# A helical minibinder against the tryptophan-bearing face of PilT

A tryptophan stands out from a helix of the bacterial twitching motility protein PilT, among small alanines, a histidine, a leucine and several arginines. This patch is the target site for a three-helix minibinder of 63 residues. All structures and effects described here are computed predictions and may not reflect real binding.

Target sequence: MTYDAGAIIAAERNDRRMWALHAGLLSESVVPTVPAPVLTQTWRGGSHQANVARFLRPCAVDQLDEASARQAGELLGRADRSDVTDAVVVEGALRRGDAVVTSDPDDLHHLAAAVDARLVTEPV

Starting binder: SLLEEIDLGAAALERAASNPEIVGYILEIIAMILANAIANGDDPDDIERVKRLYERGKREHDA

A model of the two together, with the target as the first chain:
């Protein structure tokens, strides 16, 4: 399971459905993945983000290496899109065989369609 | 709905029962859901169900 920025923002707002989904994954021994650029979009480091720090604690952060960065860039080119973070999210999720928890599944589905891939999304 | 979140929380506690660290973390989440439900003025019967879920889970965790 991969979290995009919409999932982190929902957790920051104490969205009950997001926190319940998170608990369910952890109870099944699933380690949620947060792509590093998603962390960049959502983390500011203020004391008001104590709940975000708690949410991220059991998560794994996926680094953006050169191979993944090149794949995400090719995805943007094929899709004629410019959202770098969405492309990194989609590239990583396809590589790991993950579903994505997202507030905007249509944008992610568009990117996946550019490489004839089916992406499973969990809307929040 | 709050009922769906209660059902998910109960199932999560049951699945995690053999792992105290995960149970403790899930109880923190249930406490956050309870506080949110009270602040939003949710149905009092549903709020009582979340409270009972938390209290049962906490009692078993602390035992």
């Amino acid at each position: 399971m991969t979290y995009d920025a919409g999932a982190i923002i929902a957790a920051e707002r104490n969205d009950r459905r997001m926190w319940a989904l998170h608990a369910g994954l952890l109870s099944e021994s699933v380690v949620p993945t947060v792509p590093a650029p998603v962390l960049t979009q959502t983390w500011r480091g203020g004391s008001h983000q104590a709940n975000v720090a708690r949410f991220l604690r059991p998560c794994a952060v996926d680094q953006l290496d050169e191979a993944s960065a090149r794949q995400a860039g090719e995805l943007l080119g094929r899709a004629d899109r410019s959202d770098v973070t969405d492309a990194v999210v989609v590239e990583g999720a396809l590589r790991r065989g993950d579903a994505v928890v997202t507030s905007d599944p249509d944008d992610l589905h568009h990117l996946a369609a550019a490489v004839d891939a089916r992406l499973v999304t969990e809307p929040v | 709905s709050l009922l769906e979140e209660i059902d998910l929380g109960a199932a999560a506690l049951e699945r995690a029962a053999s792992n105290p660290e995960i149970v403790g973390y899930i109880l923190e989440i249930i406490a956050m859901i309870l506080a949110n439900a009270i602040a939003n003025g949710d149905d009092p019967d549903d709020i009582e169900r979340v409270k009972r879920l938390y209290e049962r889970g906490k009692r078993e965790h602390d035992a």

The binder lays helices 1 and 2 against the target's W19 and its neighbors. Each design makes one substitution in the binder and is compared with the reference, the best design up to that point.

## Helix 1 and the residues around the target's R16

I6F replaces a helix 1 isoleucine that has no steady contact with the target. The variant's predicted affinity increases. The phenylalanine makes no steady contact either, so the interface does not explain the gain, though an effect on the binder's own packing is possible. F6 is carried forward.

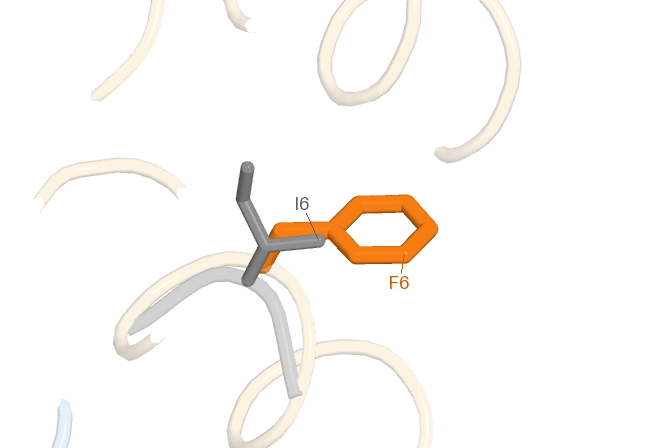
I6F, with no target residue near enough to draw; close-ups show the old side chain in gray, the new one in orange and target residues in blue. These views use one predicted model apiece and draw its polar contacts as dashes; the discussion ignores those that don't recur across predictions.

D42G removes a loop aspartate that forms a salt bridge with the target's R16. The variant is predicted to lose affinity. Glycine makes no lasting contact, and the binder's R15, I26 and I33 each give up some packing, although its E28 gains a salt bridge to the target's R57. The likely cost is the missing negative charge beside R16, perhaps compounded by a looser loop. D42 stays.

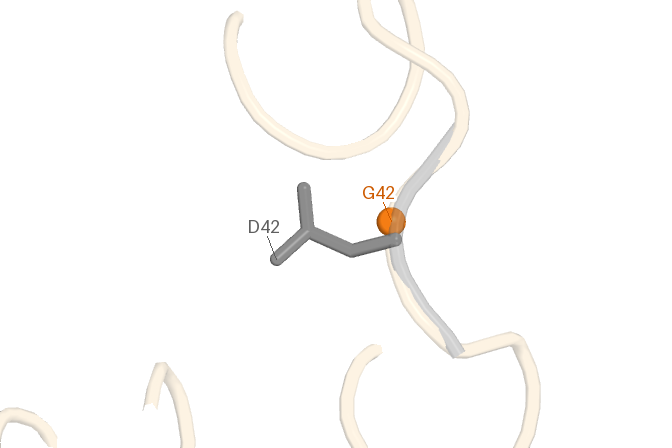
D42G, with the old binder laid onto the new pose and no target residue near enough to draw.

N36D changes a helix 2 asparagine that rests against the same target arginine. The model says it strengthens the interface. D36 forms a salt bridge with R16, while the binder's E5 loses its own bridge to that residue and I33 loses contact with it. The binder's E28 also pairs with the target's R57. Aspartate has nearly the shape of asparagine, so it probably adds a complementary charge without disturbing the fit. The reference now carries F6 and D36.

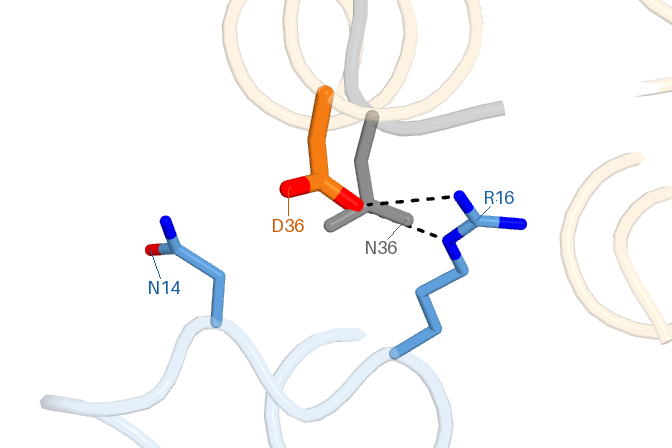
N36D beside the target's N14 and R16.

## Helix 2 and the target's L26, H22 and W19

I22F alters a helix 2 isoleucine that lies against the target's L26. What it produces is much weaker predicted binding. F22 still touches L26, but the binder's A16 loses contact with the target's S27, and the binder's E28 loses its bridge to R57. The ring may be too bulky here, nudging neighboring contacts apart. The substitution is dropped.

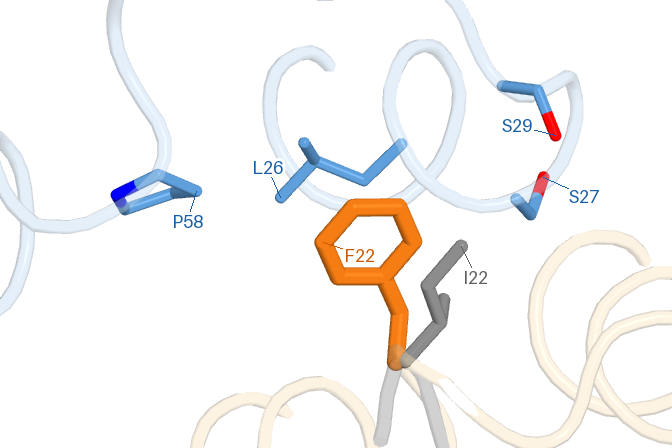
I22F with the target's L26, S27, S29 and P58.

Y25T replaces a tyrosine that packs against the target's H22, L26, R54, R57 and P58, and makes hydrogen bonds to H22 and the backbone of R54. The variant's computed affinity decreases sharply. Threonine only grazes L26, and renewed contact between the binder's I33 and the target's R16 does not compensate. Although threonine has a hydroxyl, it appears too short to fill the pocket or reach the tyrosine's polar partners.

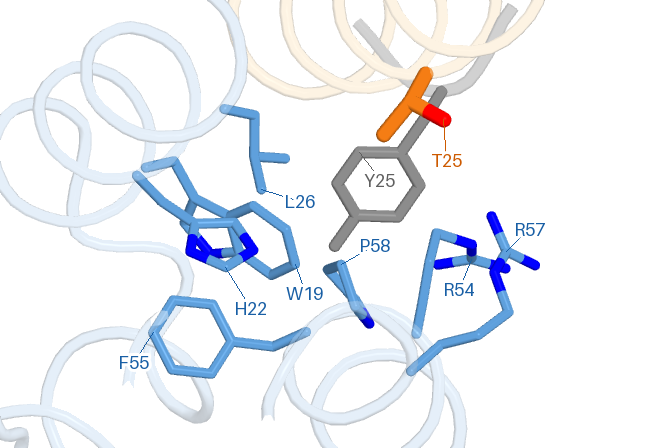
Y25T among the target's W19, H22, L26, R54, F55, R57 and P58.

Y25F keeps the ring of that same tyrosine and removes only its hydroxyl. This variant is predicted to lose a great deal of affinity. F25 still packs against the target's H22, L26, R54 and P58, and the binder's I33 again meets R16. The hydrogen bonds are gone, however, as are the contacts of the ring and the binder's E28 with the target's R57. Together, these designs suggest that the pocket needs a ring and a hydroxyl at its tip. Y25 stays.

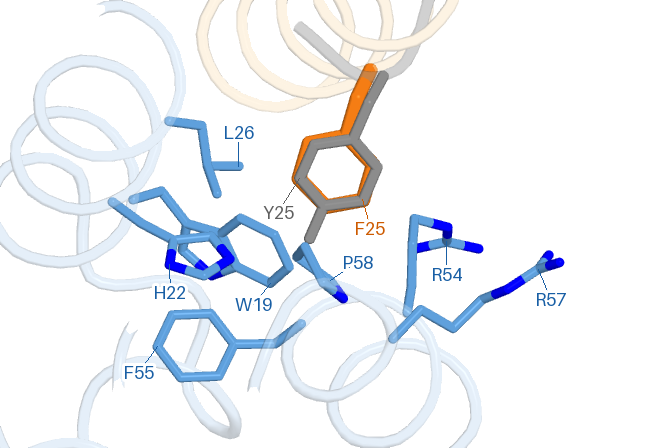
Y25F in the pocket near the target's H22, L26, R54, R57 and P58.

I29R exchanges an isoleucine that packs against the target's W19 and A23. The model says it greatly weakens the interface. No reliable bound arrangement emerges, so the arginine's contacts cannot be described. A long, charged side chain is plausibly hard to bury against a tryptophan and an alanine, especially on a face already rich in positive charge. I29 stays.

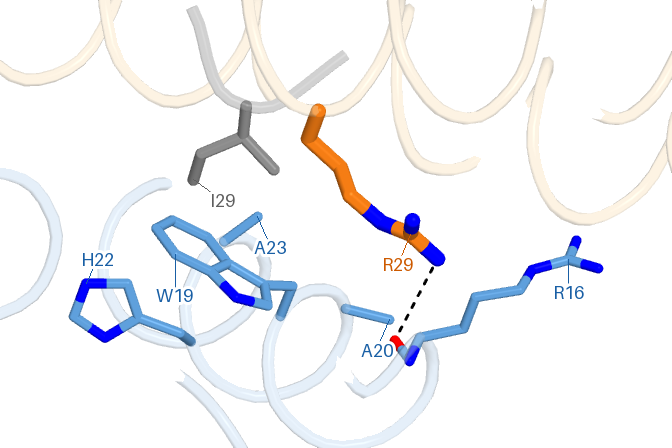
I29R with the target's R16, W19, A20, H22 and A23.

## From helix 1 to helix 3

G9I adds a side chain at a helix 1 glycine that has no steady target contact. The predicted result is tighter binding. I9 packs against the target's A20, and the binder's E5 now does too, while its I26 loses contact with the target's S27. Alanine's small methyl group leaves room for a larger nonpolar partner, and isoleucine probably fills that space. Replacing glycine may also steady the helix. I9 joins F6 and D36 in the reference.

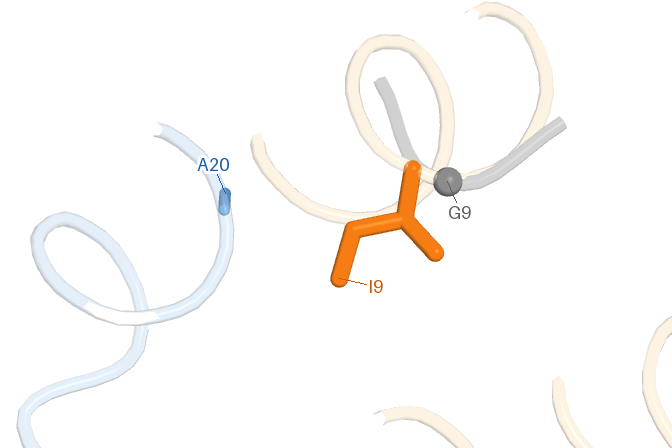
G9I opposite the target's A20.

S18E changes a serine in the loop after helix 1 that makes no lasting contact with the target. The variant's predicted affinity is maintained. Glutamate finds no partner either, which probably explains why the added charge brings nothing. The reference keeps S18.

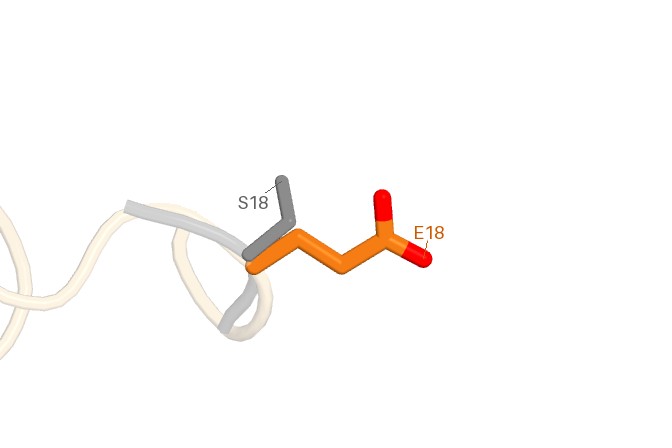
S18E, with no target residue close enough to show.

A16K lengthens a helix 1 alanine that sits against the target's S27. The variant is expected to lose much of its affinity. Lysine makes no steady contact, and the binder's A12 loses its packing on the target's A23, although the binder's I26 and I33 pick up contacts with A23 and R16, respectively. The helix seems to approach the target too closely here to accommodate a long, charged side chain. The alanine stays.

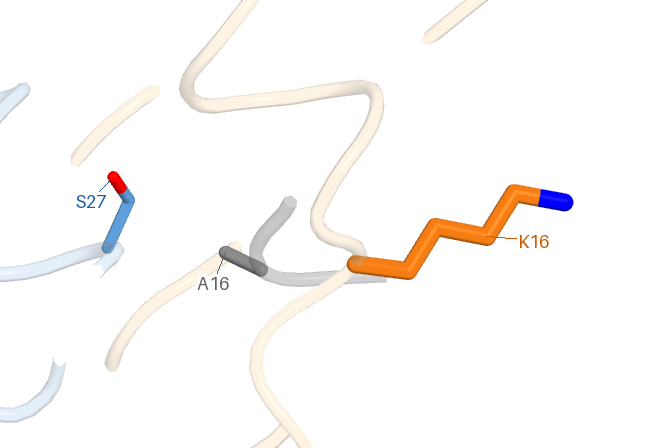
A16K beside the target's S27.

A39E places an acid on helix 2, where the alanine has no steady target contact. The model says it leaves the interface about as strong as before. E39 forms no salt bridge, despite lying between the binder's D36 and D42 in sequence. Negative charge apparently helps only where it can reach a partner, and A39 is retained.

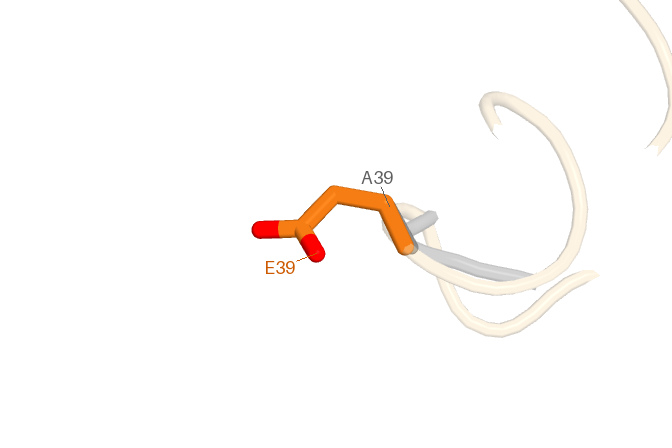
A39E, with no target residue within drawing range.

D45E extends a helix 3 aspartate that does not engage the target. What it produces is essentially unaltered predicted binding. The glutamate keeps the same charge and also stays out of contact, so the target probably cannot distinguish the two. The reference keeps D45.

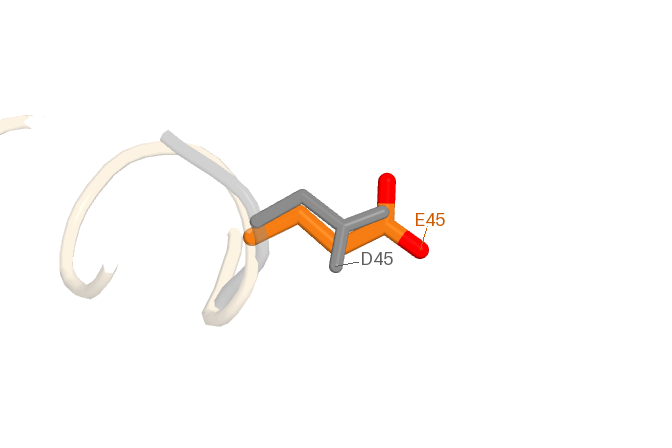
D45E, with no target residue near enough to appear.

## Partners of the target's L26, A20 and R16, and the end of helix 3

I22T puts a smaller, more polar residue in place of the isoleucine against the target's L26. The variant's modelled affinity is about the same. Threonine, branched like isoleucine, preserves that contact. Set beside I22F, this suggests that the position tolerates some polarity more readily than added bulk. I22 remains in the reference.

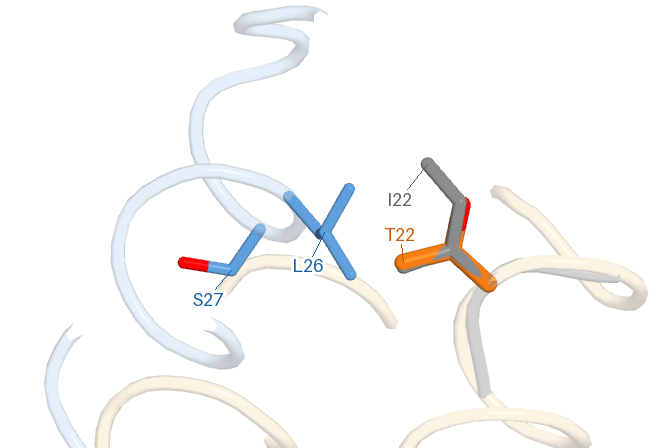
I22T with the target's L26 and S27.

I9M swaps the isoleucine on the target's A20 for a longer, more flexible side chain. The variant is predicted to keep its affinity. M9 touches both A20 and the target's A23, while the binder's E5 loses contact with A20. Either nonpolar residue seems able to cover this surface, and the extra reach brings no clear benefit. I9 is retained.

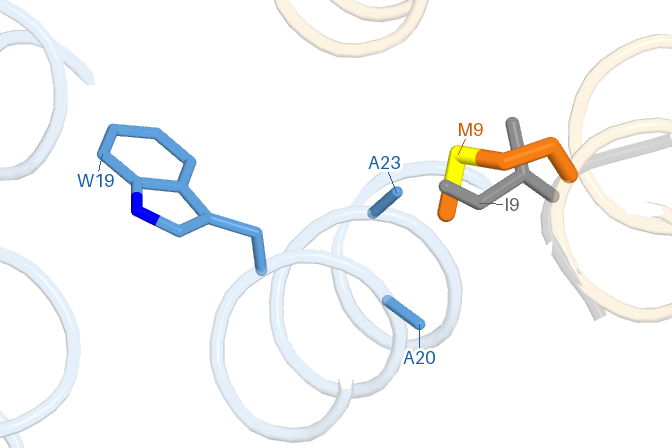
I9M near the target's W19, A20 and A23.

D42E lengthens the loop aspartate that pairs with the target's R16. The model says it leaves the interface intact, with no clear change in strength. E42 makes the same salt bridge. Together with D42G, this suggests that the charge matters more than the exact length of the side chain. The reference keeps D42.

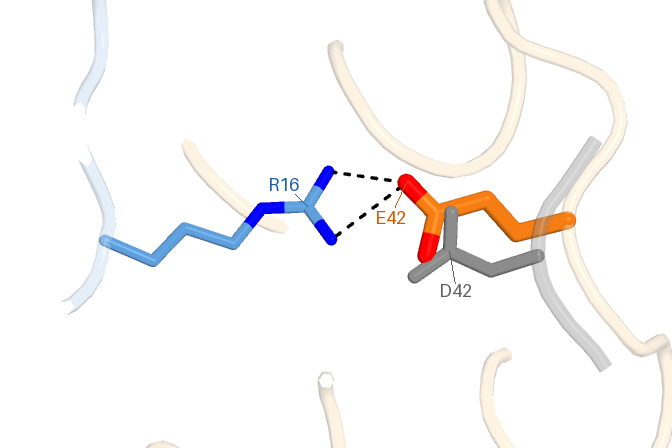
D42E beside the target's R16.

H61Y replaces a histidine near the end of helix 3 that has no steady target contact. Predicted binding is essentially unaltered. The tyrosine also stays clear of the target, so its ring and hydroxyl presumably have nothing to recognize. H61 stays.

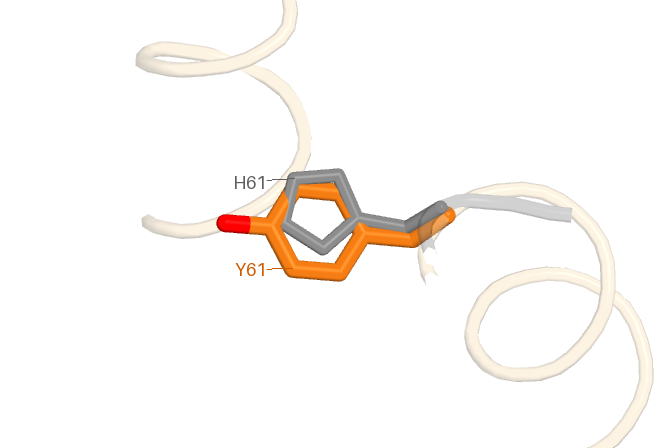
H61Y, with no target residue close enough to draw.

## The assembled interface

The best design combines I6F, G9I and N36D. It is predicted to bind far better than the starting binder, and its interface is modelled with confidence.

Final binder: SLLEEFDLIAAALERAASNPEIVGYILEIIAMILADAIANGDDPDDIERVKRLYERGKREHDA

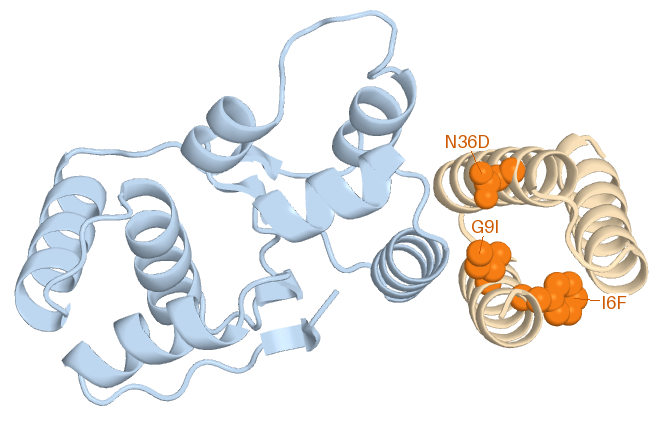
The whole final complex, with the target in pale blue, the binder in pale orange and the side chains that differ from the start as orange spheres.

The predictions favor a nonpolar center bordered by well-placed polar groups. At the center, the binder's I29 covers the target's W19 and A23, with M32 alongside on W19, and isoleucine or methionine at binder position 9 covers the target's A20. Binder position 25 calls for tyrosine, whose ring fills the pocket and whose hydroxyl appears to anchor it at the target's H22 and R54 backbone. Close approaches favor modest side chains: alanine at binder position 16, and isoleucine or threonine at 22.

Around this center, the target's R16 favors aspartate at binder position 36 and either acid at 42. The binder's E28 pairs with the target's R54 and R57, and its R15 with the target's S27 and E28, though neither position is tested by substitution. F6 is favored for reasons the contacts do not reveal.

The predictions argue against arginine at binder position 29, lysine at 16, phenylalanine at 22, glycine at 42, and removing either the ring or the hydroxyl of Y25. Acids placed out of reach of the target's arginines offer no expected gain.